# Tuning a nanobody against the melibiose operon regulatory protein

Target, the melibiose operon regulatory protein from Bacillota (possibly one domain of it): MSVGHCGRLFMQVLQTTPYEYLINYRIKKSLELLGKEKTTISQIALEVGFNDVSHFIQSFKKRMSITPKQYQKQLFSHQNNIQDI

Starting nanobody, numbered sequentially along the chain: QVQLVESGGALVQPGGSLRLSCAASGFTLSDSIARWYRQAPGKEREWVAGMILISGFTSYEDSVKGRFTISRDDARNTVYLQMNSLKPEDTAVYYCNVLTPFSYWGQGTQVTVSS

All structures and binding effects here are computed predictions, plausible but not measured.

## Round 1: Asp31→Ser, Pro101→Phe and Ser103→Gly

These three substitutions are flagged for a predicted loss of affinity. In the starting binder, the backbones of Asp31 and Ser103 hydrogen-bond to target Lys28 and Thr16, respectively, while Pro101 in CDR3 rests against a target helix at Tyr21, Asn24, Tyr25 and Lys28. The variant has no reliable bound pose, and no single substitution can be blamed.

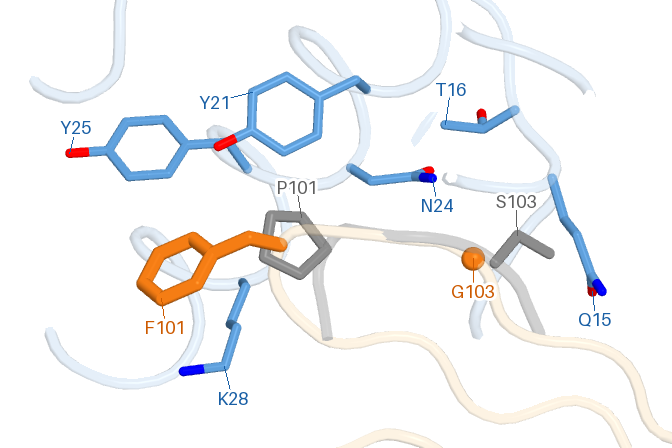
Pro101→Phe and Ser103→Gly near target Thr16, Tyr21 and Tyr25, with old side chains gray, new ones orange and target residues blue. Throughout, dashed lines are the polar contacts of just the one model drawn; the text counts only contacts that most of the models share.

## Round 2: Ser55→Met

The Ser55→Met substitution is predicted to reduce affinity. Binder Ser55, in CDR2, hydrogen-bonds to target Tyr71. The variant cannot be placed with confidence, but methionine is longer and lacks a hydroxyl, so it may fit this spot poorly.

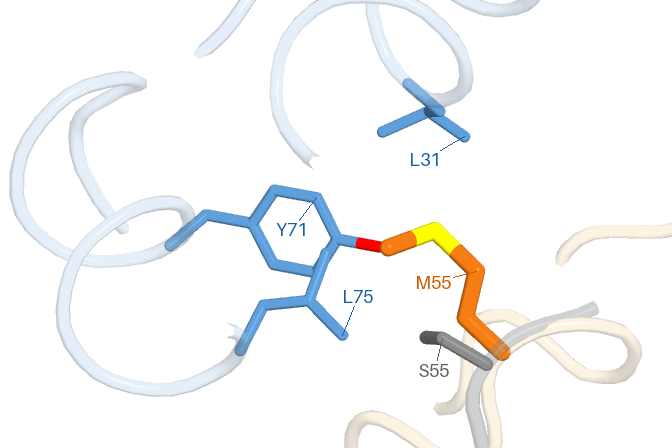
Ser55→Met laid onto the earlier design's pose, beside target Leu31, Tyr71 and Leu75.

## Round 3: Phe57→Gln

If Phe57→Gln were made, binding would be expected to suffer. This CDR2 ring lies against target Ile66, Tyr71 and Gln74. Where glutamine would sit is uncertain, but a flexible polar side chain probably covers this largely hydrophobic patch less well.

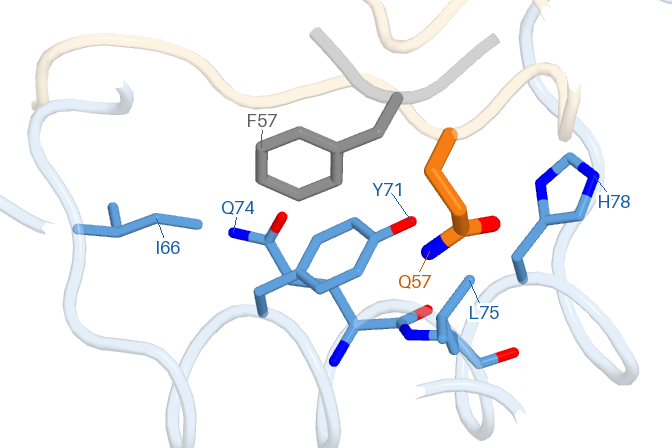
Phe57→Gln with target Ile66, Tyr71 and Gln74.

## Round 4: Leu99→Ile

When Leu99→Ile is introduced into the starting design, predicted binding improves. Both side chains reach from CDR3 to target Asn24 and Arg63, so the contacts do not explain the gain. Isoleucine branches closer to the backbone and may steady the loop. Ile99 is carried forward.

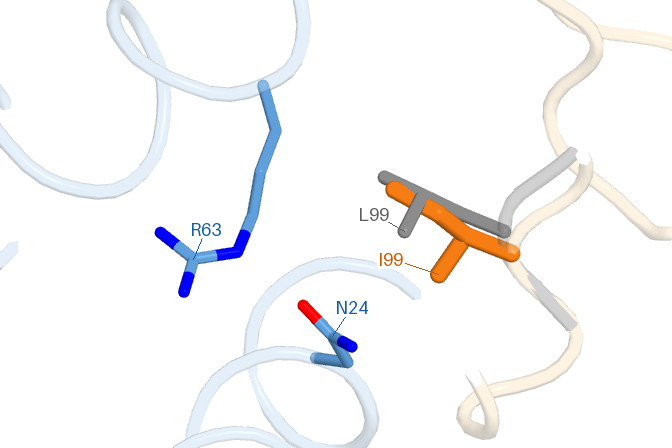
Leu99→Ile with target Asn24 and Arg63.

## Round 5: Phe102→Leu

The prediction for Phe102→Leu is little change in affinity. Leucine at this CDR3 position still touches target Leu14 and Tyr21 but no longer reaches Phe10, suggesting that this last contact is dispensable. The binder keeps Phe102.

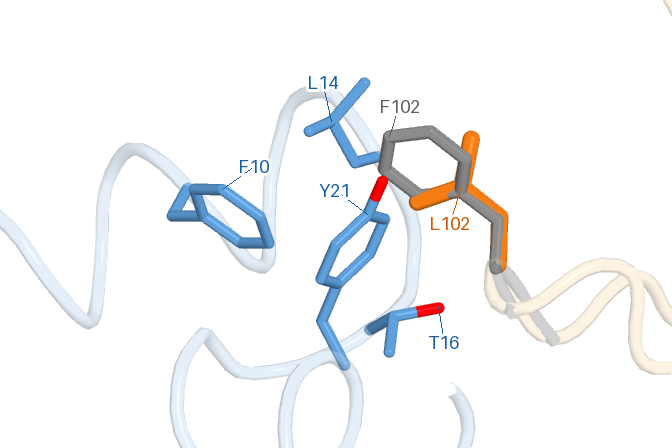
Phe102→Leu with target Phe10, Leu14 and Tyr21.

## Round 6: Phe57→Glu, Thr100→Tyr and Ser103→Leu

Together, these substitutions are predicted to reduce affinity sharply. Beforehand, the backbones of binder Thr100 and Ser103 bond to target Lys28 and Thr16; afterward, no dependable pose emerges. Replacing the binder's Phe57 ring with a charge beside target Ile66 could be costly, though its effect cannot be separated from the others.

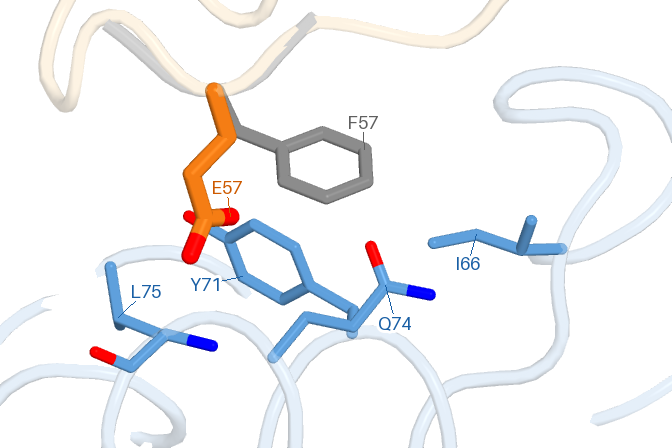
Phe57→Glu overlaid on the earlier design's pose, near target Ile66, Tyr71 and Gln74.

## Round 7: Ser103→Arg

If Ser103→Arg were made, the prediction is that binding would weaken. Arginine preserves the backbone hydrogen bond to target Thr16 and adds a salt bridge with target Glu20, so the contacts alone do not account for the loss. A salt bridge may fail to repay the cost of desolvating and immobilizing a long, charged side chain.

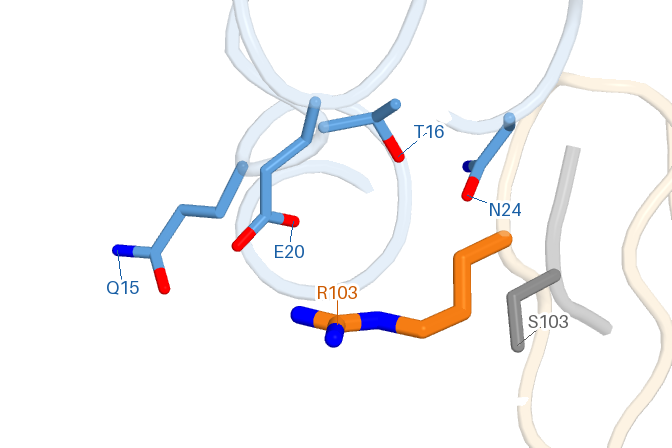
Ser103→Arg with target Thr16 and Glu20.

## Round 8: Phe57→Tyr

When Phe57→Tyr enters the best design so far, modelled binding holds steady. The ring still meets target Ile66, Tyr71 and Gln74, and gains a hydrogen bond to Gln74. That bond may merely replace one with water. The binder retains Phe57.

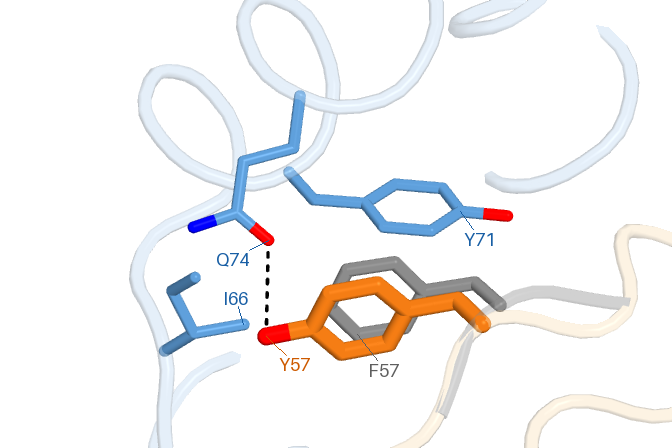
Phe57→Tyr with target Ile66, Tyr71 and Gln74.

## Round 9: Ile33→Val, Ser59→Thr and Phe102→Tyr

This trio is flagged for a predicted affinity gain. In CDR1, Val33 keeps isoleucine's contact with target Met64 but gives up target Leu31. In CDR2, Ser59 only grazes target Met64, whereas Thr59 settles against target Ile66. Binder Tyr102 holds on to target Leu14 and Tyr21 while losing Phe10, and binder Ser55 gains packing against target Tyr71.

Threonine's extra methyl group may suit the hydrophobic patch, but no substitution is tested alone. All three are carried forward.

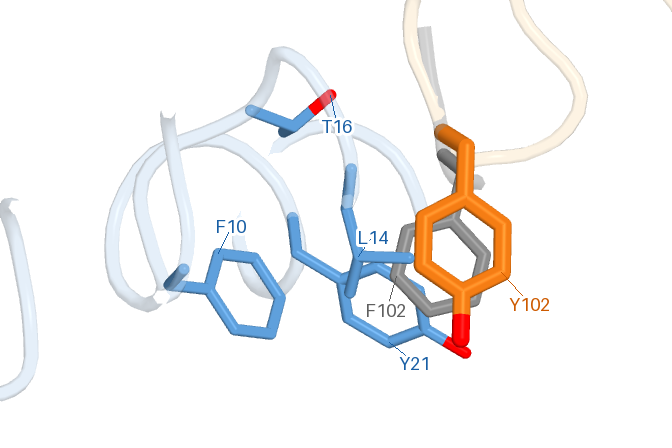
Phe102→Tyr with target Phe10, Leu14 and Tyr21.

## Round 10: Ile99→Val

The Ile99→Val substitution lowers computed affinity. Valine, one carbon shorter, touches target Asn24 but not Arg63. Leucine has the length and valine the early branch, yet both do worse than isoleucine, suggesting that this position benefits from having both features.

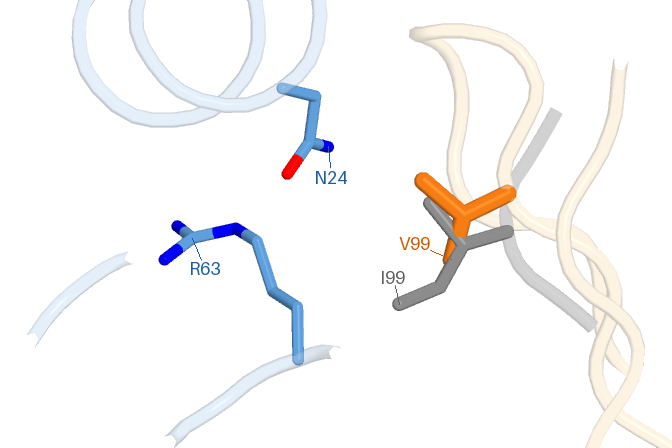
Ile99→Val with target Asn24 and Arg63.

## Round 11: Ser103→Pro

With Ser103→Pro, binding would be expected to decline. Proline leans on target Thr16 but loses the backbone hydrogen bond to it, plausibly because proline has no amide hydrogen to donate. Elsewhere, binder Arg35 gains packing against target Arg63, while binder Ser55 loses its packing against target Tyr71.

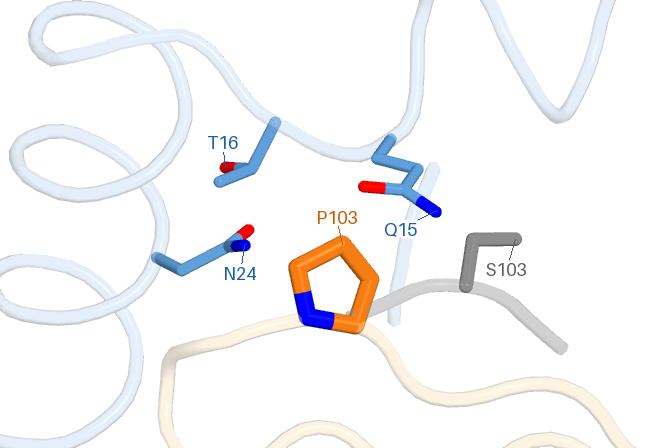
Ser103→Pro with target Gln15, Thr16 and Asn24.

## Round 12: Pro101→Asn, Tyr102→Leu and Ser103→Gly

When these substitutions are introduced, predicted binding stays about level. Binder Asn101 preserves proline's contacts with target Tyr21 and Tyr25 and its backbone bond to Asn24, adding hydrogen bonds to target Tyr21 and Lys28. Binder Leu102 touches target Thr16 as well as Leu14 and Tyr21, and binder Gly103 keeps the backbone bond to Thr16.

However, binder Thr100 loses its bond to target Lys28, so gains and losses may cancel. None of the three is adopted.

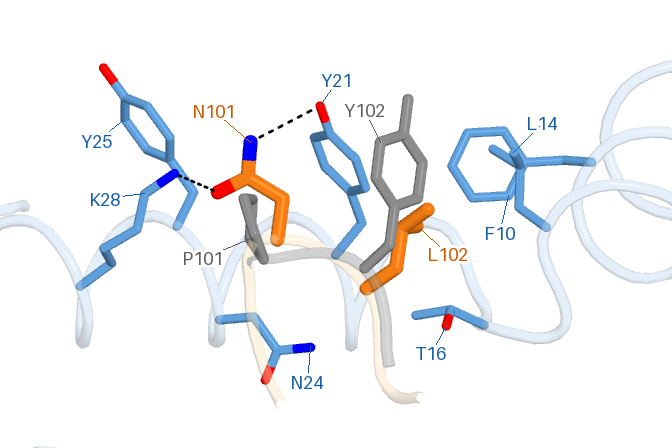
Pro101→Asn and Tyr102→Leu with target Leu14, Tyr21, Tyr25 and Lys28.

## Round 13: Ser55→Tyr

The prediction for Ser55→Tyr is a large affinity loss. Serine both bonds to and nestles against target Tyr71, whereas the variant yields no trustworthy pose. Since methionine also fares poorly and tyrosine's hydroxyl offers no rescue, bulk is the likely problem.

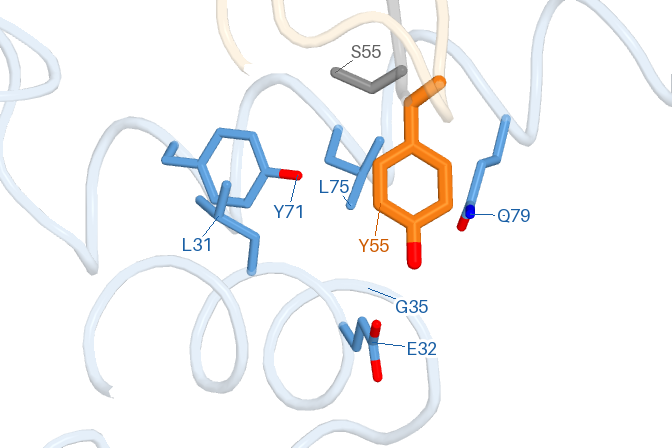
Ser55→Tyr with target Leu31, Glu32, Tyr71 and Leu75.

## Round 14: Pro101→Leu, Tyr102→Asp and Ser103→Leu

These substitutions greatly reduce predicted affinity. Binder Leu101 retains most of proline's contacts. Binder Asp102 stays on target Leu14 but leaves Tyr21, forming hydrogen bonds with target Gln15 and Thr16. Binder Leu103 only brushes those two residues, and the backbone bonds from binder positions 100 and 103 disappear. The new polar contacts apparently cannot replace the lost packing and backbone bonds, though the cause may be shared among the substitutions.

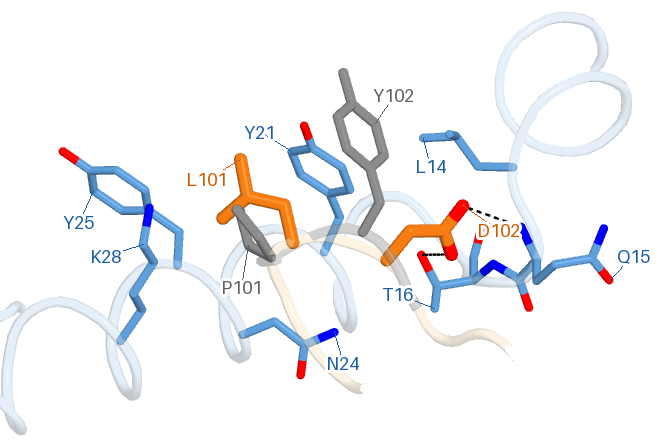
Pro101→Leu and Tyr102→Asp with target Leu14, Gln15, Thr16 and Tyr21.

## Round 15: Asp31→Asn, Pro101→His and Tyr102→Met

If these substitutions were made, binding would be expected to fall steeply. Binder Asp31 ordinarily bonds to target Lys28, while binder Pro101 and Tyr102 together cover target Leu14, Tyr21 and Tyr25. Changing both CDR3 residues may spoil that fit, but the variant's placement is too uncertain to tell.

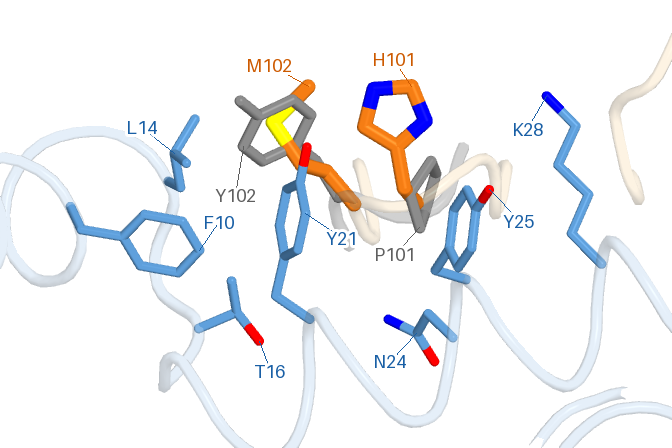
Pro101→His and Tyr102→Met with target Leu14, Tyr21 and Tyr25.

## Round 16: Ile52→Val

When Ile52→Val is introduced into the best design so far, modelled binding declines. This CDR2 residue still contacts target Leu31, Met64 and Tyr71, but valine probably fills the space between them less completely. As in round 11, binder Arg35 picks up packing with target Arg63, and binder Ser55 loses it with target Tyr71.

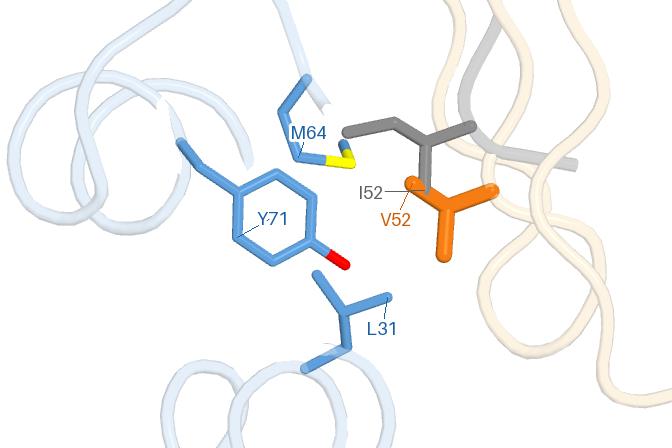
Ile52→Val with target Leu31, Met64 and Tyr71.

## Round 17: Asp31→Ala

Asp31→Ala is flagged for a large predicted affinity gain. The backbone bond from this CDR1 position to target Lys28 is lost, and alanine makes no lasting target contact. Instead, neighboring binder Ser32 comes to rest against that lysine. Removing aspartate may let the loop settle more favorably, although the contacts hardly explain so large an effect. Ala31 is carried forward.

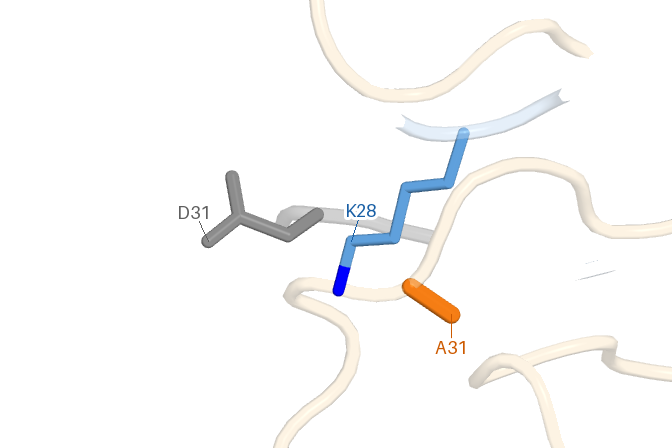
Asp31→Ala with target Lys28.

## Round 18: Ile52→Phe, Ser103→Asn and Tyr104→Leu

This set of substitutions is predicted to cut affinity severely. Beforehand, binder Ile52 sits among target Leu31, Met64 and Tyr71, binder Ser103 bonds to target Thr16, and binder Tyr104 has no consistent partner on the target. Phenylalanine may crowd the hydrophobic patch, but with three changes and no reliable pose, that remains a guess.

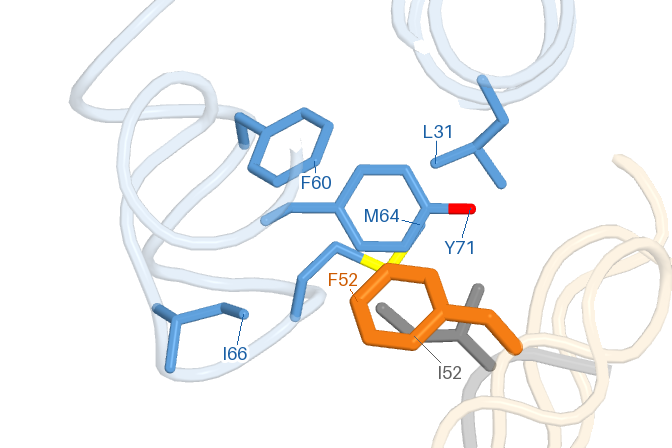
Ile52→Phe with target Leu31, Met64, Ile66 and Tyr71.

## Round 19: Phe57→Ile, Ile99→His and Ser103→His

If these substitutions were made, predicted binding would be much weaker. They remove the ring facing target Ile66 and Tyr71, the isoleucine touching target Asn24, and the small residue beside target Thr16. Earlier rounds show that all three positions are sensitive, but no convincing pose emerges to apportion the loss.

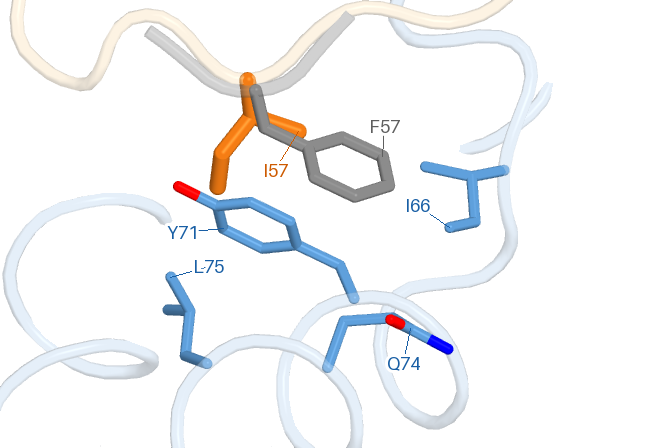
Phe57→Ile superimposed on the earlier design's pose, near target Ile66, Tyr71 and Gln74.

## The resulting design and what the target favors

The best design overall comes from round 17 and carries Asp31→Ala, Ile33→Val, Ser59→Thr, Leu99→Ile and Phe102→Tyr. It is predicted to bind far better than the starting nanobody, with a confidently modelled interface.

Final sequence: QVQLVESGGALVQPGGSLRLSCAASGFTLSASVARWYRQAPGKEREWVAGMILISGFTTYEDSVKGRFTISRDDARNTVYLQMNSLKPEDTAVYYCNVITPYSYWGQGTQVTVSS

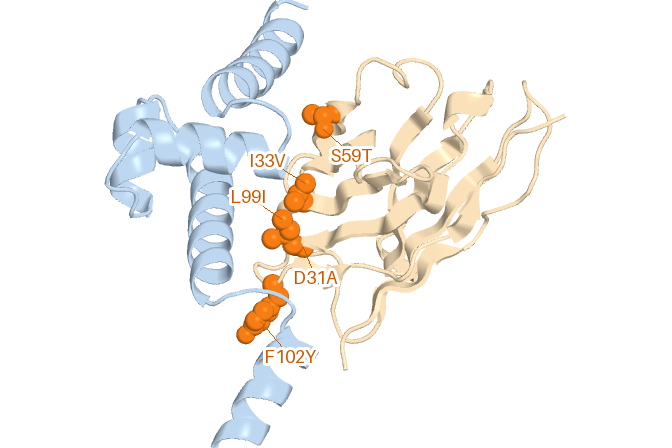
The whole final complex, with the target pale blue, the binder pale orange and side chains that differ from the start as orange spheres.

Around target Leu31, Met64, Ile66 and Tyr71, the predictions favor closely sized side chains on the binder: isoleucine at 52, an aromatic ring at 57 and a small, hydrogen-bonding serine at 55. Binder Val33 and Thr59 are supported only as a group with Tyr102. Binder Arg35 bonds to the backbone of target Lys62 and Arg63, and framework Trp47 meets target Ser65, but neither binder position is varied.

In CDR3, the predictions favor isoleucine at 99, a residue such as proline at 101 lying against target Tyr21 and Tyr25, and an aromatic residue or leucine at 102 covering target Leu14 and Tyr21. Binder position 103 does best with a small residue that preserves the backbone bond to target Thr16. In CDR1, alanine is strongly preferred to aspartate at 31, even without a steady contact of its own.

The predictions discourage bulk at binder position 55, shortening 52 or 99, replacing the ring at 57 with a flexible polar side chain, and arginine or proline at 103. Extra hydrogen bonds or salt bridges are no assurance of better predicted binding on this surface, which appears to reward snug packing more.